# Interface changes in a nanobody against a bacterial cytoplasmic protein

The target is a bacterial cytoplasmic protein: MQTPNTEKSPVELAAQDLFDFAVDREDIKAVLAALHPNAQTPRHTLEYELAILKIISVGWSLAYFLEHSPHKAALAENFWDGVREFSQTVSTTSGLMTGQNIDYFQILKDRLNTYVGAMNEKTDATEPAAVIGPEFARTCGNADDVFTVMTGARLFIATIGSVKSYLEEVKLR

The starting nanobody, numbered sequentially along its chain, is: QVQLVESGGGLVQAGGSLRLSCAASGSISYIIAMGWYRQAPGKQRELVAAIILYEEPHYADSVKGRFTLSRDNAKNTVYLQMNSLKPEDTAVYYCNVVTSRSYWGQGTQVTVSS

Backbone model:
Amino acid sequence: MQTPNTEKSPVELAAQDLFDFAVDREDIKAVLAALHPNAQTPRHTLEYELAILKIISVGWSLAYFLEHSPHKAALAENFWDGVREFSQTVSTTSGLMTGQNIDYFQILKDRLNTYVGAMNEKTDATEPAAVIGPEFARTCGNADDVFTVMTGARLFIATIGSVKSYLEEVKLR
Amino acid sequence: QVQLVESGGGLVQAGGSLRLSCAASGSISYIIAMGWYRQAPGKQRELVAAIILYEEPHYADSVKGRFTLSRDNAKNTVYLQMNSLKPEDTAVYYCNVVTSRSYWGQGTQVTVSS
Repeated sequence: MQTPNTEKSPVELAAQDLFDFAVDREDIKAVLAALHPNAQTPRHTLEYELAILKIISVGWSLAYFLEHSPHKAALAENFWDGVREFSQTVSTTSGLMTGQNIDYFQILKDRLNTYVGAMNEKTDATEPAAVIGPEFARTCGNADDVFTVMTGARLFIATIGSVKSYLEEVKLR
Repeated sequence: QVQLVESGGGLVQAGGSLRLSCAASGSISYIIAMGWYRQAPGKQRELVAAIILYEEPHYADSVKGRFTLSRDNAKNTVYLQMNSLKPEDTAVYYCNVVTSRSYWGQGTQVTVSS
């Protein structure tokens, strides 16, 4: 016996799982645990930008892997609704605790445009991770630091691989 | 549900130190903020220190330079090192963890005697 008002659809459940994955810190911790000690980017900068990169990579992956899926619009909408809600809470919390008025969702959108822009400037023969890594390092302020480049690339590769595997497992394509 | 376990309060002489800890457990997919508030008798609860996402800690002006907030992300734990304590720091200190909701600890008493 089901109560339709409290039960989530398969798309809503998948969007929740993808959102929970997008904001989870375990992959970021693992990538940073492997960081070379000579990396020039401060740890807090890496953590901040990796968290943003992970959310963006999940959202981008949905558009990419679901291009021909009847579930694309609904899944993407539910995922980004979750991100918007999360972003509002970040912004509100920052305002209440520190007095700083930030628009975290706008920060995410600006970074998405930055990464998509970098991918549009490269040839179609360039692997996405080879574009994302250097752009991540530029965003961190250390474009020439190969350890920062590798850190961004590794998180991106792991993230898109996990999303692809998940979408195949739940059969939403 | 998130559960918070606080420890480290007590009685200390002015000029002394205490270290508070707060461990968050339960169904935690993400943490937006972790930190400490305090409430002295007859006063409103006030922010002491907080870490929002991965940013550097933020401190109330009254504790800047004396208190240090740190976080162990692997354990979902936040610590408040309180040095150079003053009688004015006497309060109940509450751990606060923000996810999709705001969670509060039961509070721990810190008493700083002259």

The structures and binding effects described here, however plausible, are computed rather than measured.

## The CDR2 loop and binder Ile32

Due to Leu53→Ser/Tyr54→Glu, the predicted interaction is severely undermined. In the starting design, these CDR2 residues cover a broad surface: Leu53 lies against target Val90 and Tyr104, and Tyr54 against target Arg25, Glu47, Tyr48 and Ala51. The candidate cannot be placed reliably on the target. Lost hydrophobic bulk and a new negative charge near Glu47 are both possible causes.

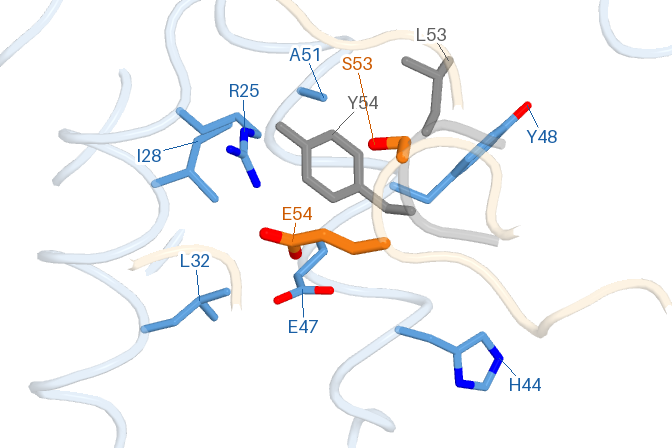
Leu53→Ser/Tyr54→Glu is overlaid on the earlier pose, with old side chains in gray, new ones in orange, and target residues including Arg25, Glu47 and Tyr48 in blue. Throughout, dashed lines are the polar contacts of just the one model drawn; some don't hold up in repeat predictions, and the text doesn't count them.

The Ile32→Gln variant is predicted to engage the target far less strongly than the current lead, still the starting design. Ile32, in CDR1, nestles among target Phe86, Thr89, Val90 and Thr93, whereas glutamine yields no dependable binding geometry. This helical patch probably suits a branched hydrocarbon better than an amide that needs hydrogen-bond partners.

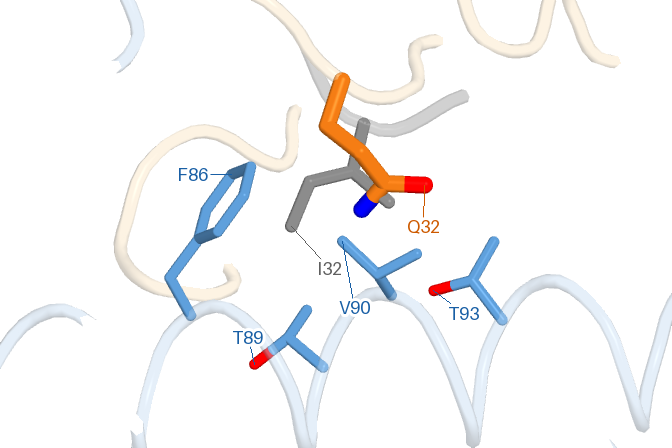
Ile32→Gln is shown with target Phe86, Thr89, Val90 and Thr93.

Set against the current lead, the Glu56→Asp variant is expected to bind about equally well. Glu56, in CDR2, both touches and hydrogen-bonds to target His44. The shorter aspartate keeps the contact but loses the bond, which therefore seems to contribute little. The change is not kept.

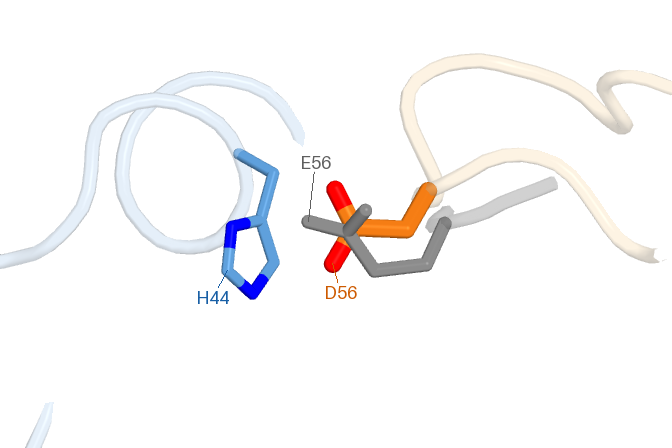
Glu56→Asp is shown beside target His44.

With Ile52→Arg/His58→Leu, the modelled interaction is greatly weakened. In the lead's CDR2, Ile52 rests on target Ser94 and Met97, and His58 on target Thr98. The candidate has no well-defined placement. A long, charged arginine may fit poorly beside Met97, although its effect cannot be separated from the loss of histidine.

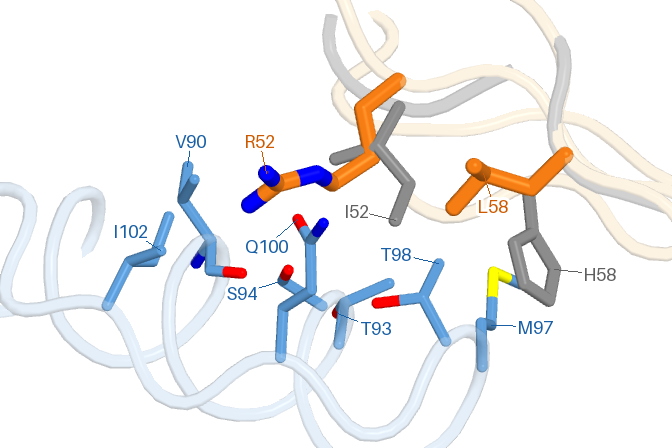
Ile52→Arg/His58→Leu is overlaid on the earlier pose near target Ser94, Met97 and Thr98.

The Ile52→Gln/Tyr54→Val variant is computed to engage the target much less strongly than the current lead. It puts a polar group where isoleucine meets target Ser94 and Met97, and removes the ring beside target Glu47 and Tyr48. Either change could be responsible, and the new contacts are too uncertain to read. The starting design remains the lead.

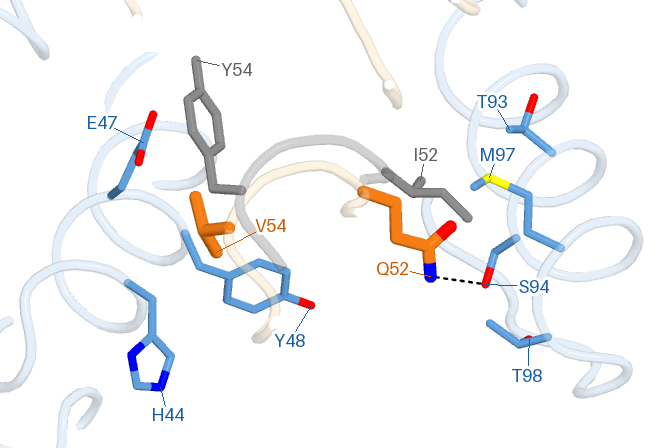
Ile52→Gln/Tyr54→Val is shown with target Glu47, Tyr48, Ser94 and Met97.

## CDR1 and the middle of CDR2

Compared with the current lead, the Ser29→Arg/Leu53→Met variant is predicted to bind tighter. In CDR1, Ser29 only grazes target Asp20, Val23 and Asp24, while the longer, positive arginine forms a salt bridge with Asp20. Met53 retains the contact with target Val90 and trades Tyr104 for Phe86, and binder Val98 now meets target Thr93. Both charge pairing and a flexible hydrophobic side chain may help, and the two changes are carried forward.

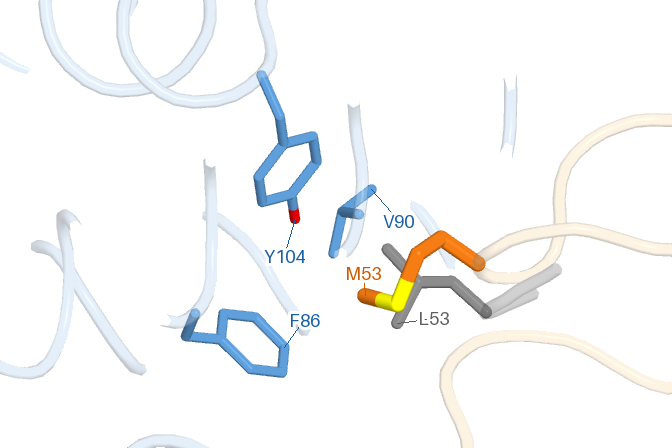
Leu53→Met is shown with target Phe86, Val90 and Tyr104.

Due to Met53→Phe/Glu56→Tyr, the computed interaction is undermined. Phe53 keeps methionine's contacts with target Phe86 and Val90 and adds Tyr104. Tyr56 stays against target His44, gaining a backbone hydrogen bond to it and a hydrogen bond to Thr45. These added contacts do not explain the decline, and the pair is dropped.

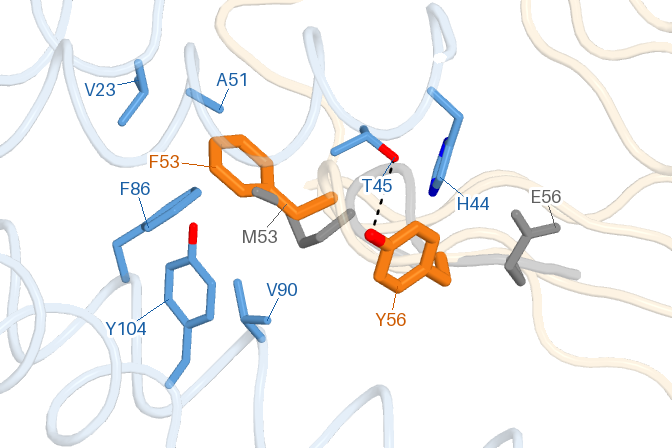
Met53→Phe/Glu56→Tyr is shown with target His44, Thr45, Phe86, Val90 and Tyr104.

The Ile31→Val/Ile52→Thr variant is expected to engage the target far more weakly than the current lead and is discarded. No trustworthy complex emerges. Ile31, in CDR1, merely brushes target Arg25 in the lead, so suspicion falls on the smaller, more polar threonine facing target Ser94 and Met97. This fits the earlier replacements of Ile52, though each comes with a second change.

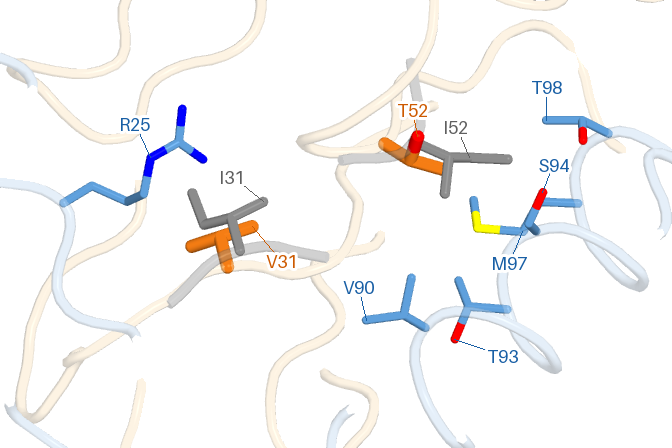
Ile31→Val/Ile52→Thr is shown with target Arg25, Ser94 and Met97.

Relative to the current lead, the Glu55→Gly variant binds tighter in the prediction and takes its place. Glu55, in CDR2, leans on target Tyr48, which glycine scarcely reaches. Binder Met53 gains target Tyr104, and binder Arg29 forms a hydrogen bond with target Arg25, backbone to backbone. Arg29 keeps its salt bridge to Asp20 but loses close packing there, and binder Ala50 eases away from target Met97. Glycine may let the loop settle differently, or removing a negative charge may itself help.

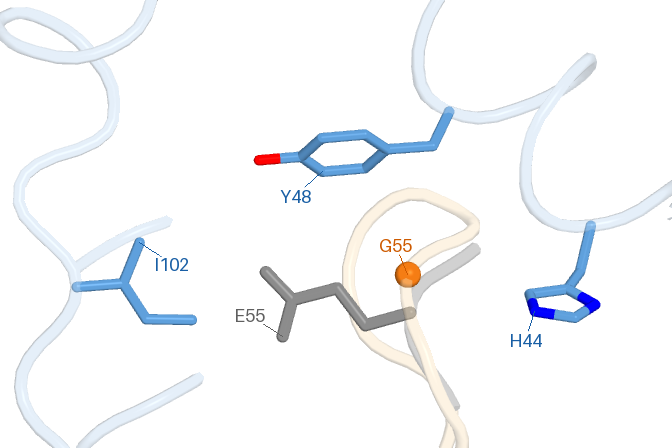
Glu55→Gly is shown with target His44, Tyr48 and Ile102.

## The surfaces around target Val23 and Met97

With Tyr30→Phe/Ala50→Asp, the predicted interaction is sharply weakened, and the lead stands. Tyr30, in CDR1, contacts target Val23 and Phe86, while Ala50, in CDR2, sits at the edge of target Met97. The candidate's position on the target is uncertain. Because phenylalanine preserves the ring, a carboxylate beside the nonpolar Met97 seems the likelier cause, but the missing hydroxyl could also matter.

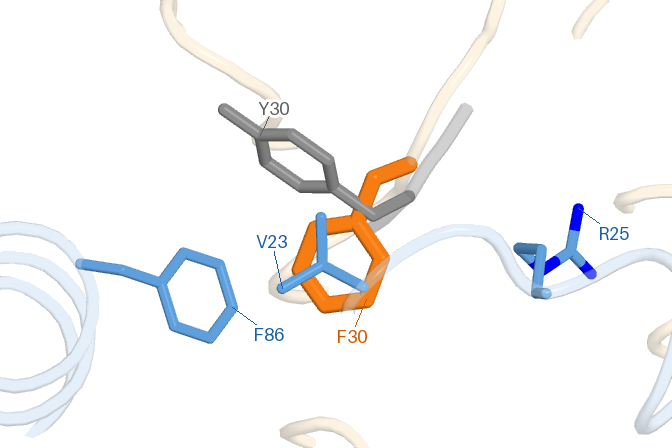
Tyr30→Phe is overlaid on the earlier pose near target Val23, Arg25 and Phe86.

The Tyr30→Ile/Met34→Arg variant is modelled to engage the target more strongly than the current lead, and both changes are kept. Ile30 holds target Val23 but loses Phe86. Met34, in CDR1, has no consistent partner, and its replacement brings a positive charge close to target Arg25. Neither observation explains the gain, which may arise from shifts nearby. Binder Ile28 gains a backbone hydrogen bond to Arg25, and binder Arg29 reaches target Asp24. Meanwhile, binder Glu56 loses its contact with target His44, and binder Asn76 its hydrogen bond to Arg25.

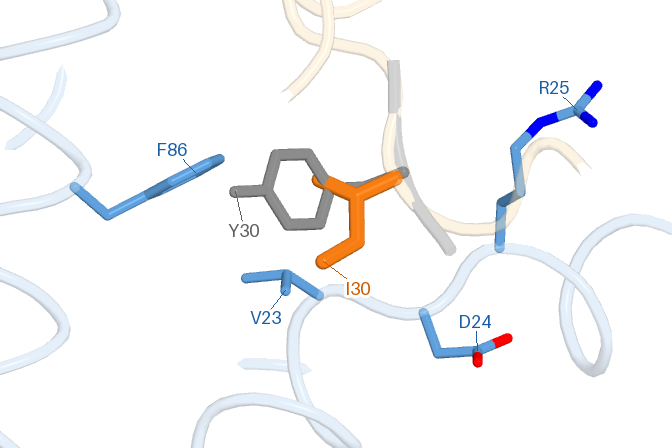
Tyr30→Ile is shown with target Val23, Arg25 and Phe86.

Against this new lead, the Ile30→Tyr/Asn96→Leu variant is predicted to bind tighter. The restored tyrosine again spans target Val23 and Phe86. In CDR3, leucine settles onto target Met97, which asparagine only skims. Binder Asn76 recovers its hydrogen bond to target Arg25 as binder Ile28 loses its own. Better nonpolar coverage at either site could account for the result, and the candidate becomes the lead.

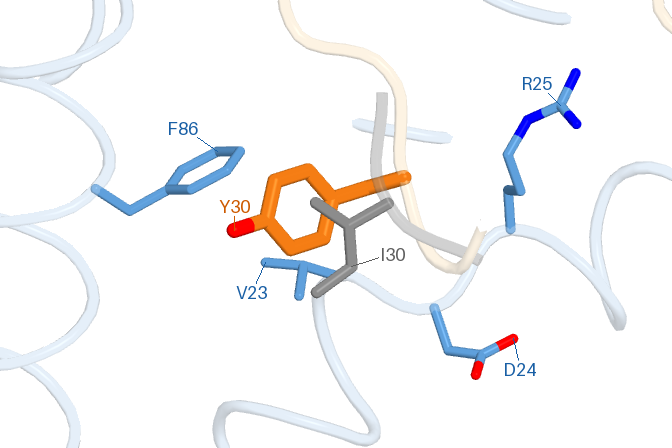
Ile30→Tyr is shown with target Val23, Arg25 and Phe86.

## CDR3 and the loops facing target Asp24 and Tyr48

Due to Tyr54→Gly/Leu96→Tyr, the computed interaction is reinforced, and the pair is carried forward. Gly54 largely gives up tyrosine's contacts with target Glu47 and Ala51, while Tyr96 remains on target Met97. Binder Met53 now reaches target Tyr48, binder Asn73 makes a backbone hydrogen bond to target Lys29, and binder Arg29 moves its salt bridge from target Asp20 to Asp24. Binder Ala33 and Ile52 lose contact with target Met97 and Ile102, respectively. A less bulky CDR2 may let neighbouring residues approach, or the ring at position 96 may cover Met97 better.

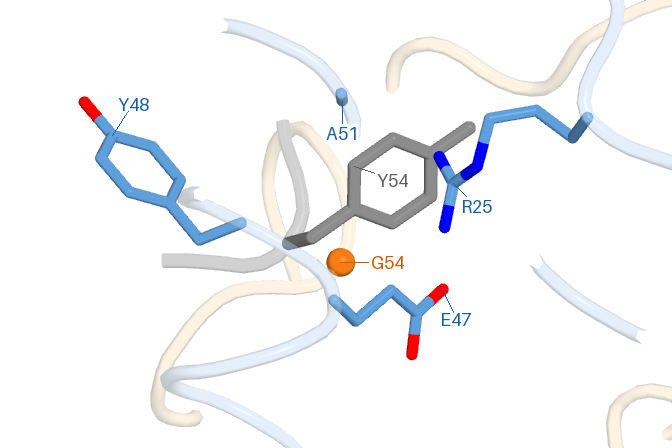
Tyr54→Gly is shown with target Arg25, Glu47, Tyr48 and Ala51.

The Arg29→Asp variant is expected to engage the target less strongly than the current lead. Arginine lies along target Asp20 and Asp24, pairs its charge with Asp24, and shares a backbone hydrogen bond with target Arg25. Aspartate retains only a glancing contact with Asp24, probably because it is short and repelled by the acidic patch. Arg29 stays.

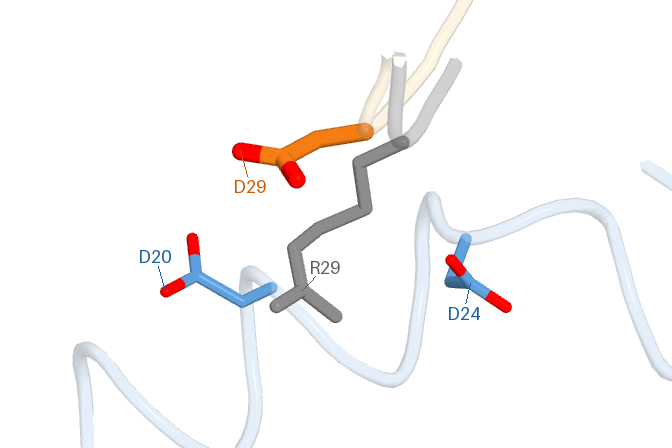
Arg29→Asp is shown with target Asp20 and Asp24.

Compared with the current lead, the Tyr30→Leu/Val98→Pro variant is predicted to bind far more weakly and is not kept. In the lead, Tyr30 contacts target Val23 and Phe86, and Val98, in CDR3, contacts target Thr93. The candidate finds no reliable orientation. Since an earlier lead tolerates isoleucine at position 30, distortion of the backbone by proline is a plausible cause, though leucine may contribute.

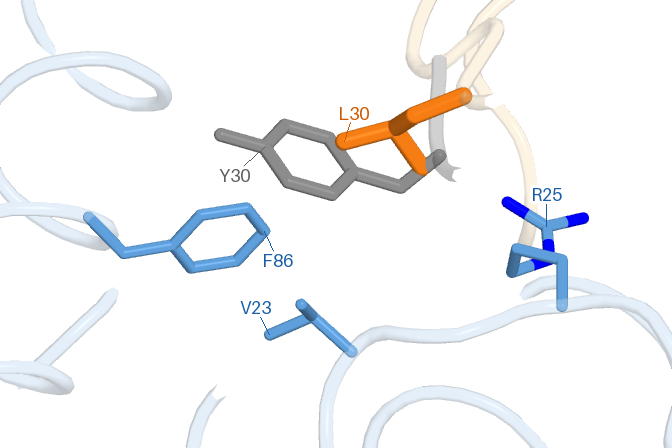
Tyr30→Leu is overlaid on the earlier pose near target Val23, Arg25 and Phe86.

## The whole interface

The best design carries Ser29→Arg/Met34→Arg/Leu53→Met/Tyr54→Gly/Glu55→Gly/Asn96→Tyr. Its predicted binding is far better than the starting nanobody's, and its interface is modelled with confidence.

Its sequence is: QVQLVESGGGLVQAGGSLRLSCAASGSIRYIIARGWYRQAPGKQRELVAAIIMGGEPHYADSVKGRFTLSRDNAKNTVYLQMNSLKPEDTAVYYCYVVTSRSYWGQGTQVTVSS

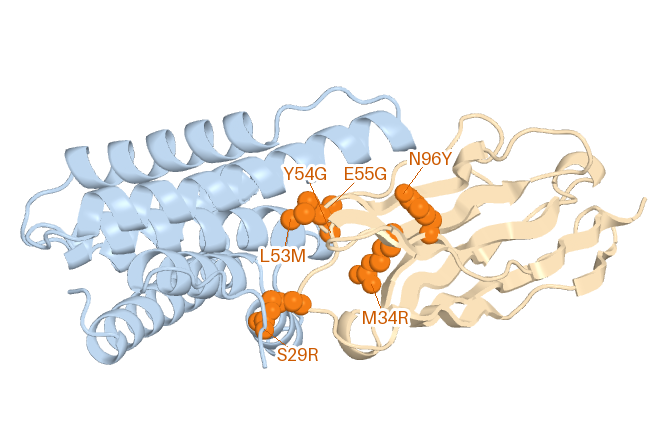
The final complex is shown with the target in pale blue, the binder in pale orange, and side chains that differ from the start as orange spheres.

The predictions favor hydrophobic coverage of the target's helical surface from Phe86 to Thr98. Binder Ile32 has the most direct support and is accompanied by Tyr30, Ile52, Met53 and Val98. Binder Tyr96 joins framework Tyr37 and Leu47 around target Met97.

Around this core, they favor arginine at binder position 29, facing target Asp20 and Asp24, and glycine at 55. Binder Gly54, Arg34, Met53 and Tyr96 are supported only as parts of paired changes. In the final model, framework Arg71 and Asn73 add polar contacts with target Glu47.

The predictions argue against glutamine at binder position 32 and aspartate at 29. On the less certain evidence of paired changes, they also disfavor polar or charged replacements at 50 and 52, proline at 98, and aromatic rings introduced together at 53 and 56.